# Side-chain edits to a minibinder against a Ner DNA-binding protein

The target was a Nitrobacteraceae protein containing a Ner winged helix-turn-helix DNA-binding domain, and the sequence used may represent only one domain. Its site comprised helices and adjoining loops that presented nonpolar side chains, accessible backbone and several arginines.

Target sequence: MIPQGWHRADVVAAIHKRNTSLAELARNNGLADATLRAALSYPRKPSNEIIADFLGKNLHELWPHWFDSEGNLIVKTRTRSAAQRSTQKRTAKLSPTGGRV

Starting binder, 92 residues: SLRRRRFLREFRAFAREAMRGVELDEEDRRIYRIFMAELEEYVKRPNYEELIRRQLGKPDSPFREDAKELAEAFGVSVEEVIAAVERALARQ

Folding the sequences together gives this model.
């Protein structure tokens, strides 16, 4: 069975019990105030690592449905490459005009 | 101030152009909204330009990972997103 993981409210409470907030922790790491809070809603590994390190926990313990026991993202998000998405951007047709052979 | 409104407007202009060639699903649009919300939070900070540049300089930073996800959503390279941020920081 996959471990239960932590409810987002428990993550927030654990931060508060250490006399700070997710916004303050984000600022102390040079991040926008909302950056770490967003990591409670979506797997954002660099942000999740900051929270886990502050709490003295590993990623799998906090978010076992997002990260395996080695801390690698479990969830597949996309199968298309960025290049495949962009291949249909328009290019102007070149018209060979005027002055060259 | 006017500078931070210009910063956000310049990046939105890049984003609008990038989105013209792509079909965005609901997840892609959520990724864009999250990225814009982060930029809006950065510009509330006194030295937001320096903070963003520091995050851009760290390959493993949360900002760089978010730029990568936005690039995937838009179908452009992460280098294009980073360049757009840097151009927006340079504009007045």
């Amino acid at each position: 069975m996959i471990p239960q993981g932590w409810h987002r409210a428990d993550v927030v409470a654990a931060i508060h019990k250490r006399n700070t907030s997710l916004a303050e922790l984000a600022r102390n790491n040079g991040l926008a105030d909302a950056t770490l809070r967003a990591a409670l809603s979506y797997p954002r590994k660099p942000s999740n690592e900051i929270i886990a390190d502050f709490l003295g926990k590993n990623l799998h313990e906090l978010w076992p449905h997002w990260f395996d026991s080695e801390g690698n993202l479990i969830v597949k998000t996309r199968t298309r490459s960025a290049a495949q998405r962009s291949t249909q951007k328009r290019t102007a047709k070149l018209s060979p005009t005027g002055g060259r052979v | 101030s006017l500078r931070r409104r210009r910063f956000l407007r310049e990046f939105r202009a890049f984003a609008r152009e990038a989105m013209r060639g792509v079909e965005l699903d609901e997840e892609d649009r959520r990724i864009y909204r999250i990225f814009m919300a982060e930029l809006e939070e950065y510009v509330k900070r006194p030295n937001y330009e320096e903070l963003i540049r520091r995050q851009l300089g760290k390959p493993d930073s949360p900002f760089r990972e978010d730029a990568k996800e936005l690039a995937e959503a838009f179908g452009v390279s992460v280098e294009e997103v980073i360049a757009a941020v840097e151009r927006a920081l340079a504009r007045q």

All structures and effects described here were computed and remain unverified by experiment. Initially, binder Glu41, Tyr42, Arg45, Gln55 and Pro62 gathered around target Leu31 and Ala32, while acidic binder residues paired with target Arg44 and Arg78. Each candidate was made from, and compared with, the best binder so far, termed the parent sequence.

1. For Glu27Thr and Ser61Trp, the predicted effect on binding was strongly unfavorable. Binder Glu27 had only grazed target Thr77 and Arg78, and binder Ser61 target Pro46. The candidate could not be placed reliably, which such marginal contacts did not explain.

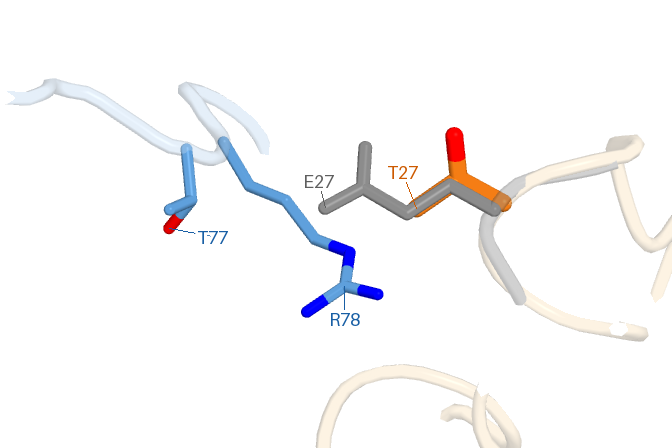
Glu27Thr overlaid on the parent pose near target Thr77 and Arg78, with the old side chain gray, the new one orange and target residues blue. Throughout, dashed lines are the polar contacts of just the one model drawn; the description keeps to bonds found in a majority of the models.

2. Once Ala18Trp, Ser61Leu and Pro62Thr were introduced, the binder was predicted to bind far more loosely, without a dependable pose. Binder Pro62 had rested against target Leu31 and Pro46, whereas the other two positions were peripheral. Losing that nonpolar ring may have contributed.

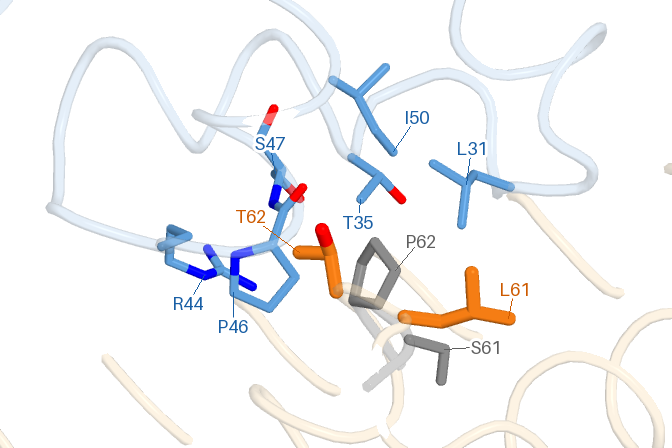
Pro62Thr and Ser61Leu overlaid on the parent pose, with target Leu31, Arg44, Pro46 and Ile50.

3. In the Glu38Ala, Tyr42Ile and Gln55Gly candidate, modelled binding was much weaker and the placement uncertain. The original side chains had respectively bonded to target Thr35 and Arg44, covered target Leu31 and Ala32, and hydrogen-bonded to the target Asn29 backbone. Their contributions could not be separated.

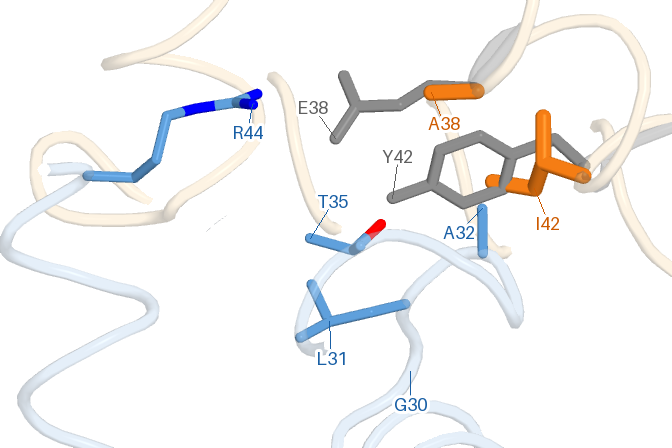
Tyr42Ile and Glu38Ala overlaid on the parent pose, with target Leu31, Ala32, Thr35 and Arg44.

4. As a result of Glu38Asp, Leu51Phe and Ala71Gly, predicted affinity fell sharply, and no clear pose emerged. Aspartate may have been too short to reach target Thr35 and Arg44, although glycine could also have destabilized the binder's fourth helix.

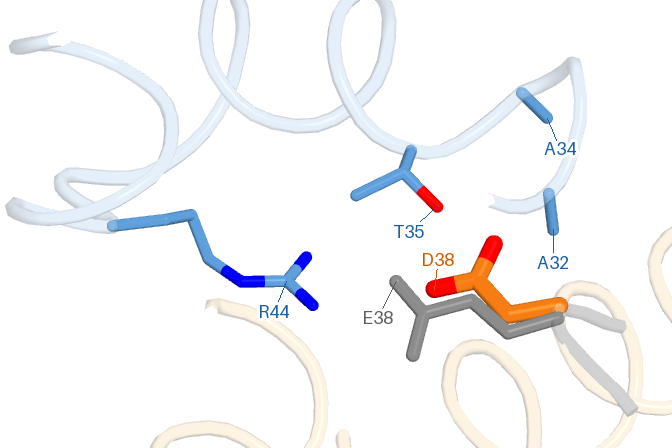
Glu38Asp overlaid on the parent pose, with target Ala32, Ala34, Thr35 and Arg44.

5. With Glu41Asp and Phe74Leu, the binder was expected to grip the target better. Binder Glu41 had lain near the like-charged target Asp33. The shorter aspartate lay against target Ala32 and Asp33 and hydrogen-bonded to the target Ala34 backbone. Binder position 74 made no lasting contact, so aspartate was the likelier, though unproven, cause. Both edits were carried forward.

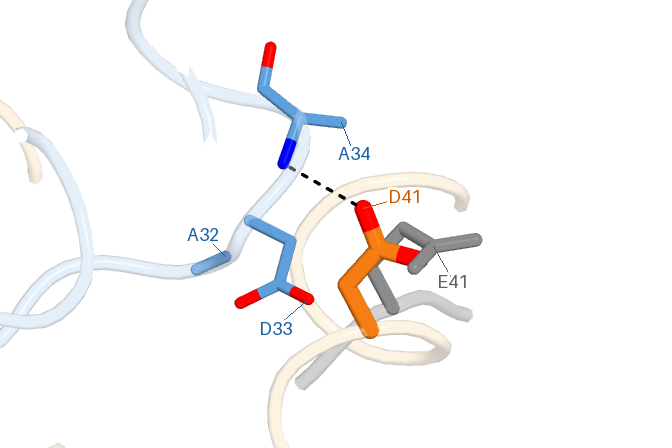
Glu41Asp beside target Ala32, Asp33 and Ala34.

6. For Arg30His, Glu38Phe and Gly75Trp, the computed effect on binding was roughly neutral. Phenylalanine settled against target Ala32, Ala34, Thr35 and Ala38, and tryptophan against target Arg80, Gln84 and Arg85. However, binder positions 30 and 34 lost their packing with target Tyr42, perhaps cancelling the gains. The parent sequence was retained.

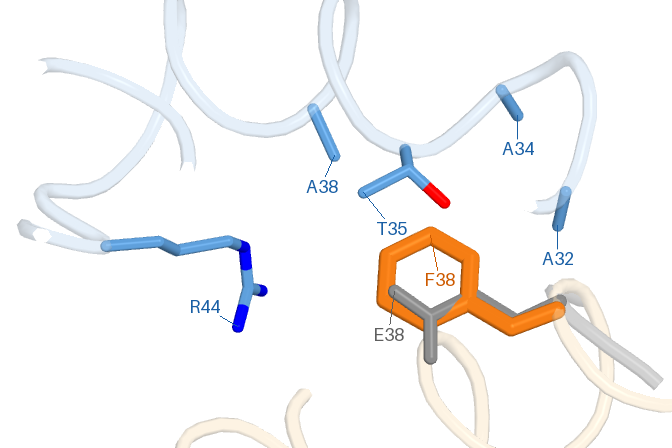
Glu38Phe beside target Ala32, Ala34, Thr35, Ala38 and Arg44.

7. Once Asp41Trp, Glu69Asp and Gly75Ser were made, predicted binding was far looser and the pose unresolved. Tryptophan could not accept a backbone hydrogen bond from target Ala34, and shortening binder Glu69 may have broken its salt bridge with target Arg44.

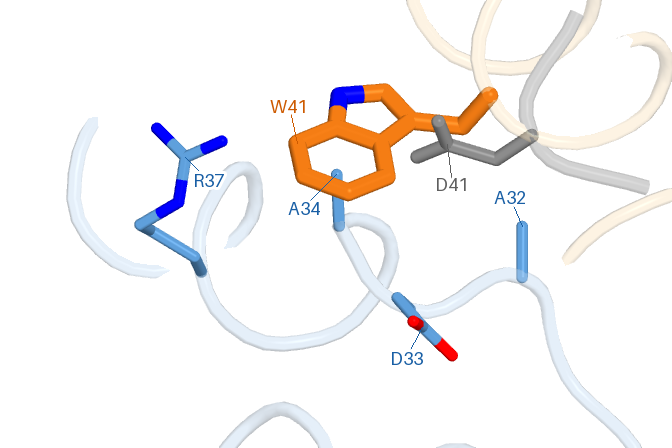
Asp41Trp beside target Ala32, Asp33, Ala34 and Arg37.

8. In the Asp41Glu, Tyr42Leu and Asp66Asn candidate, the modelled association was weaker than in the parent sequence, with no reliable placement. The edits lengthened the acid beside target Ala34, removed the ring over target Leu31 and neutralized a partner of target Arg44. Any of these could have mattered.

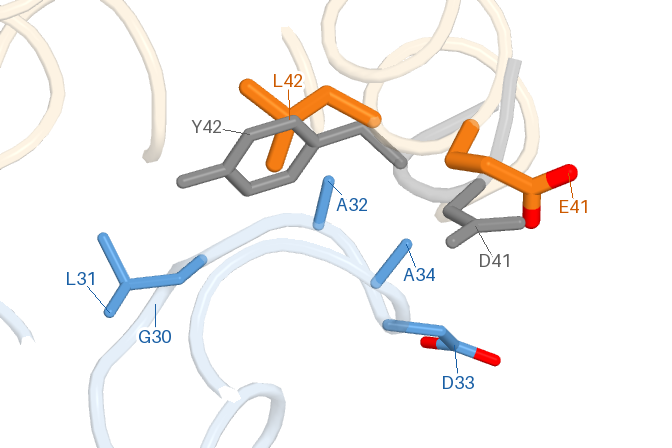
Asp41Glu and Tyr42Leu beside target Gly30 through Ala34.

9. Following Ala18Gly and Tyr42Val, predicted affinity held about level. Valine kept contact with target Ala32 but not Leu31. Binder Asp41 moved its hydrogen bond from the backbone of target Ala34 to that of Asp33, and binder Arg45 gained a salt bridge with target Asp33, possibly compensating. Neither edit was kept.

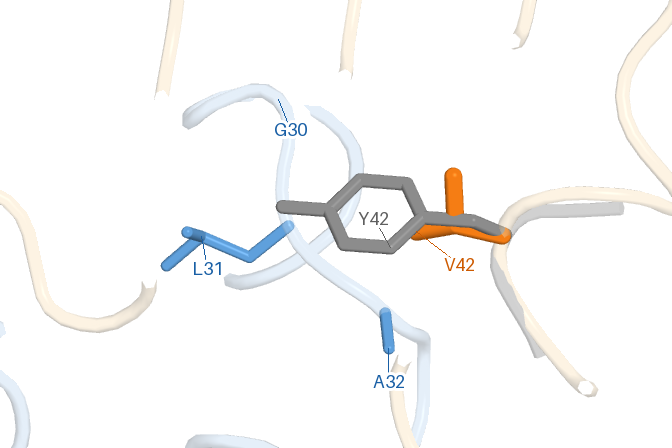
Tyr42Val beside target Gly30, Leu31 and Ala32.

10. With Glu27Leu, Leu51Tyr and Asp66Glu, the expected grip was far worse and the pose indeterminate. Leucine could not maintain the salt bridge that binder Glu27 now made with target Arg78. Asp66Glu preserved the charge facing target Arg44, but its extra length may have spoiled the pairing.

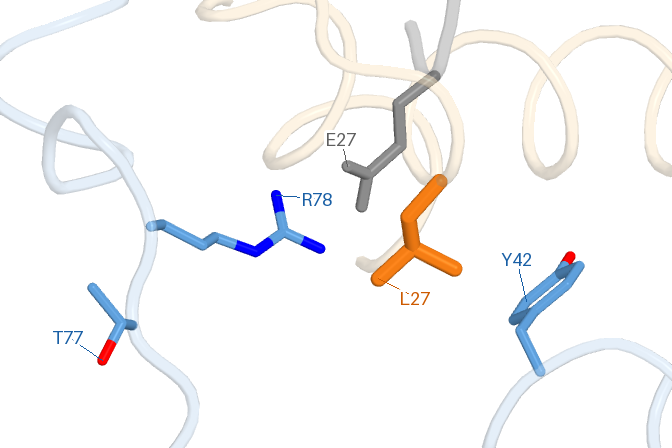
Glu27Leu beside target Tyr42, Thr77 and Arg78.

11. For Asp41Leu and Asp66Glu, the predicted effect on binding was highly unfavorable, leaving no trustworthy pose. Leucine resembled aspartate in shape but lacked the oxygens to bond with the target Ala34 backbone. The accompanying change opposite target Arg44 prevented a firm attribution.

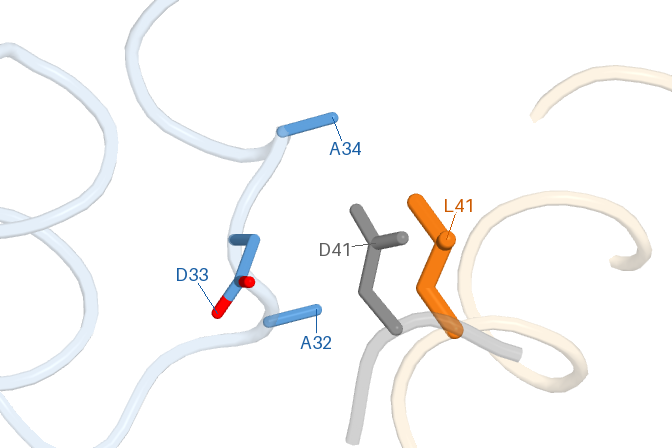
Asp41Leu beside target Ala32, Asp33 and Ala34.

12. Once Arg20Lys and Asp41Glu were introduced, modelled binding was much looser and the placement doubtful. Binder Arg20 had merely brushed target Lys89, and lysine preserved its charge. This suggested that acid length at binder position 41 mattered, probably for fitting beside target Asp33 and Ala34.

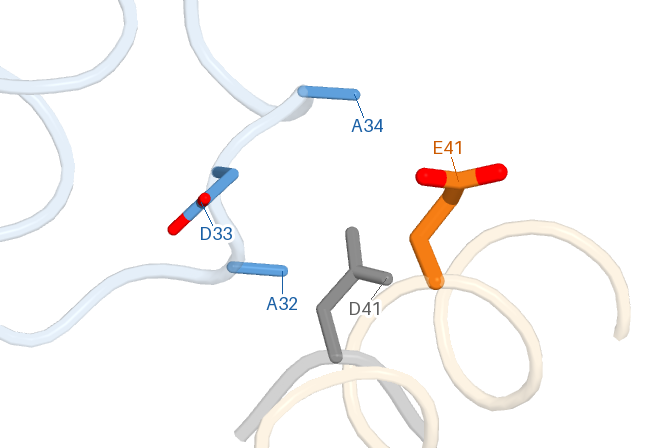
Asp41Glu beside target Ala32, Asp33 and Ala34.

13. In the Gly57Ala, Asp60Gly and Glu69Lys candidate, predicted binding was far stronger. The edited residues' contacts did not explain this: binder position 57 stayed clear of the target, position 60 still skimmed target Pro46, and position 69 traded a salt bridge with target Arg44 for simple packing. Elsewhere, binder Asp41 gained a salt bridge with target Arg37, while binder Ile34 and Glu38 met target Ala38 and Ala34, respectively. Helix-favoring alanine and a flexible loop glycine may have improved the seating. This became the parent sequence.

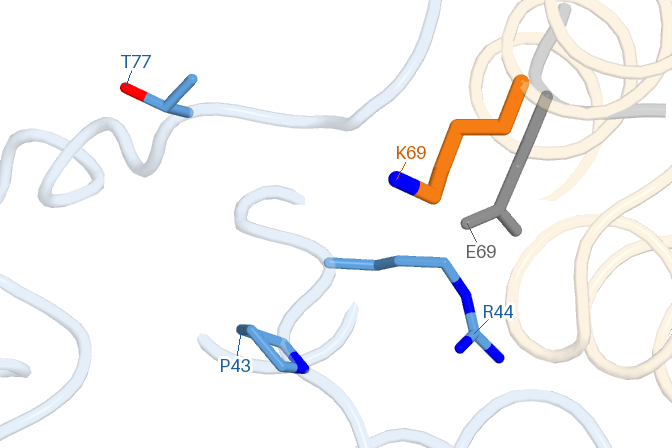
Glu69Lys beside target Pro43, Arg44 and Thr77.

14. As a result of Tyr42Leu, Gln55Trp and Ala73Asp, computed affinity decreased greatly. Leucine lost tyrosine's contact with target Leu31 and its hydrogen bond to the target Gly30 backbone. Tryptophan bonded to the backbone of target Gly30 instead of Asn29. New salt bridges from binder Asp73 to target Arg78 and Arg85 apparently did not compensate.

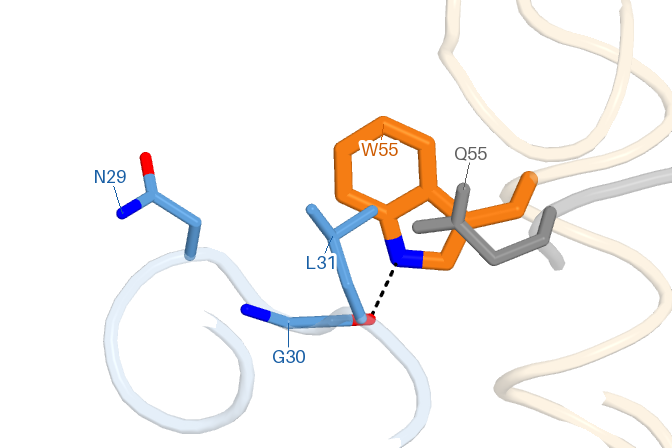
Gln55Trp beside target Asn29, Gly30 and Leu31.

15. With Arg16Glu, Asp28Asn and Val78Leu, the binder was predicted to grip better. Binder position 28 exchanged salt bridges with target Arg78, Arg80 and Arg85 for a hydrogen bond to target Ser81, and the pose shifted. The other two positions had no stable target contact, so the contacts left the gain unexplained. All three edits entered the parent sequence.

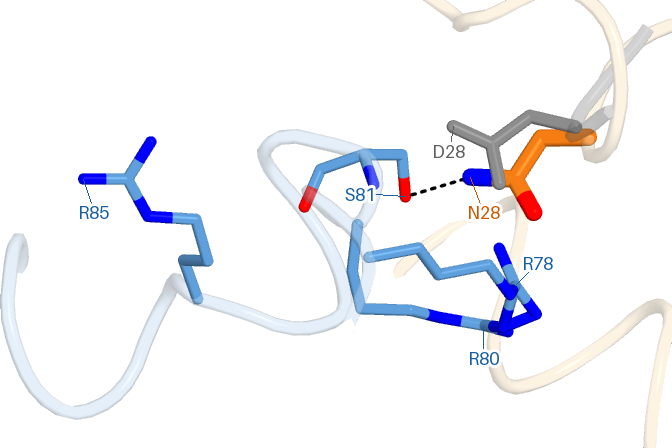
Asp28Asn beside target Arg78, Arg80, Ser81 and Arg85.

16. For Ile34Lys and Gln55Ser, the modelled effect on binding was strongly unfavorable, and the pose was uncertain. Binder Ile34 had nestled against target Ala38, Tyr42 and Arg44, where a positive charge was probably unwelcome. Serine was likely too short to reproduce glutamine's bonds to the backbone of target Asn29 and Gly30.

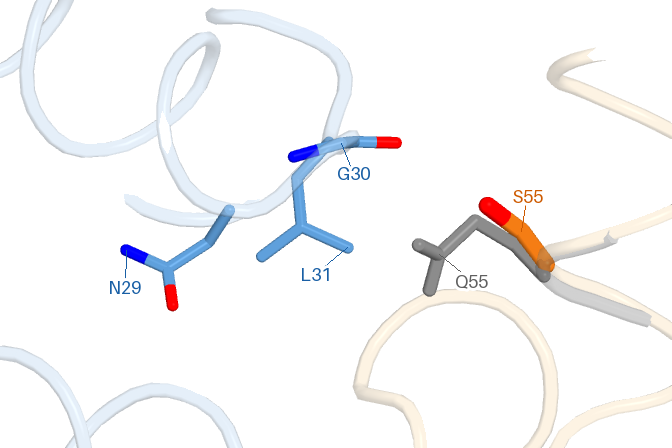
Gln55Ser overlaid on the parent pose, with target Asn29, Gly30 and Leu31.

17. Once Glu27Arg, Gln55Tyr and Asp66Arg were made, the binder was expected to bind far more loosely and could not be placed securely. Asp66Arg plausibly turned attraction to target Arg44 into repulsion, while Gln55Tyr removed the amide that had engaged the target backbone.

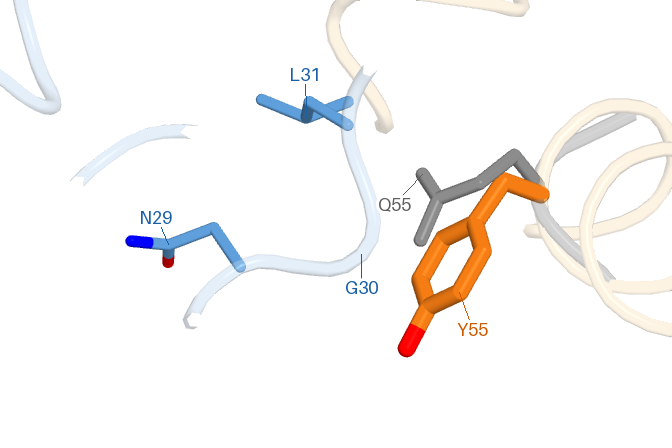
Gln55Tyr overlaid on the parent pose, with target Asn29, Gly30 and Leu31.

18. In the Asn28Asp, Arg45Ser and Asp66Ser candidate, computed binding was much weaker, without a settled pose. Binder Asn28 had bonded to target Ser81, binder Arg45 to the target Leu31 backbone, and binder Asp66 to target Arg44. The serines probably lacked the reach or charge to substitute.

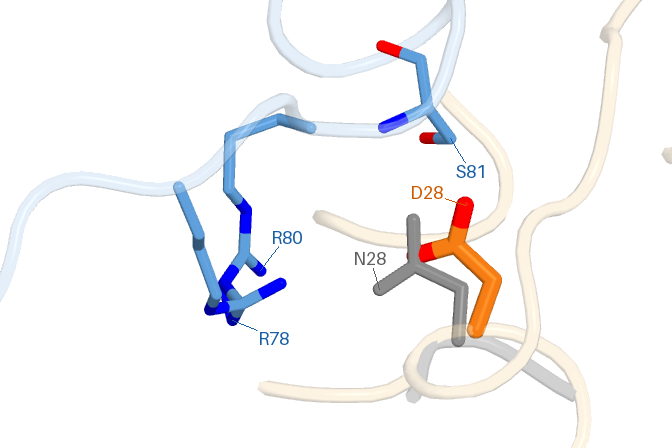
Asn28Asp overlaid on the parent pose, with target Arg78, Arg80 and Ser81.

19. Following Glu27Trp and Ala73Tyr, predicted affinity dropped steeply, and no credible pose remained. The original residues had only lightly touched target Arg78 and Ser81, respectively. Lost contacts therefore explained little, although the large rings may have crowded this edge.

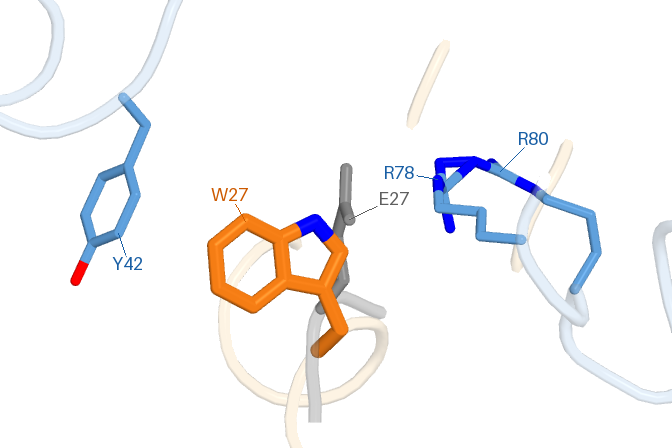
Glu27Trp overlaid on the parent pose, with target Tyr42, Arg78 and Arg80.

The best design overall was candidate 15, carrying Arg16Glu, Asp28Asn, Glu41Asp, Gly57Ala, Asp60Gly, Glu69Lys, Phe74Leu and Val78Leu. Its interface was modelled with confidence, and it was predicted to bind far better than the starting binder.

Final sequence: SLRRRRFLREFRAFAEEAMRGVELDEENRRIYRIFMAELEDYVKRPNYEELIRRQLAKPGSPFREDAKKLAEALGVSLEEVIAAVERALARQ

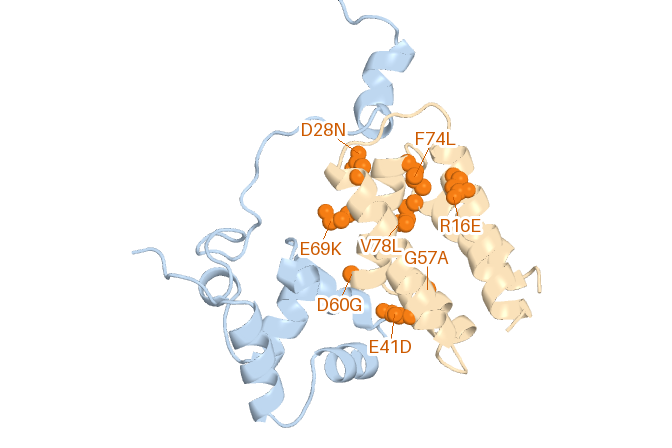
The final complex, with the target pale blue, the binder pale orange and side chains differing from the start as orange spheres.

Taken together, the predictions favored a binder that combined close packing with hydrogen bonds to the target backbone from Asn29 to Ala34. On the binder, this meant a short acid at position 41, which also paired with target Arg37, supported by Gln55, Arg45 and Tyr42, although valine was tolerated at position 42 in one candidate. Nonpolar binder Ile34 and Pro62 covered the surfaces around target Tyr42 and Pro46, respectively. Binder position 38 accommodated glutamate or phenylalanine against target Thr35. Binder Asp66 and Asp25 supplied negative charge to target Arg44 and Arg78, while neutral binder Asn28 met target Ser81.

The predictions disfavored candidates with larger residues at binder position 41, lysine at 34, or replacements of binder Glu27, Gln55, Pro62 or Asp66. Additional salt bridges to the target's C-terminal arginines were no guarantee of better modelled binding. Because every candidate combined edits, these preferences remained inferences about the individual positions.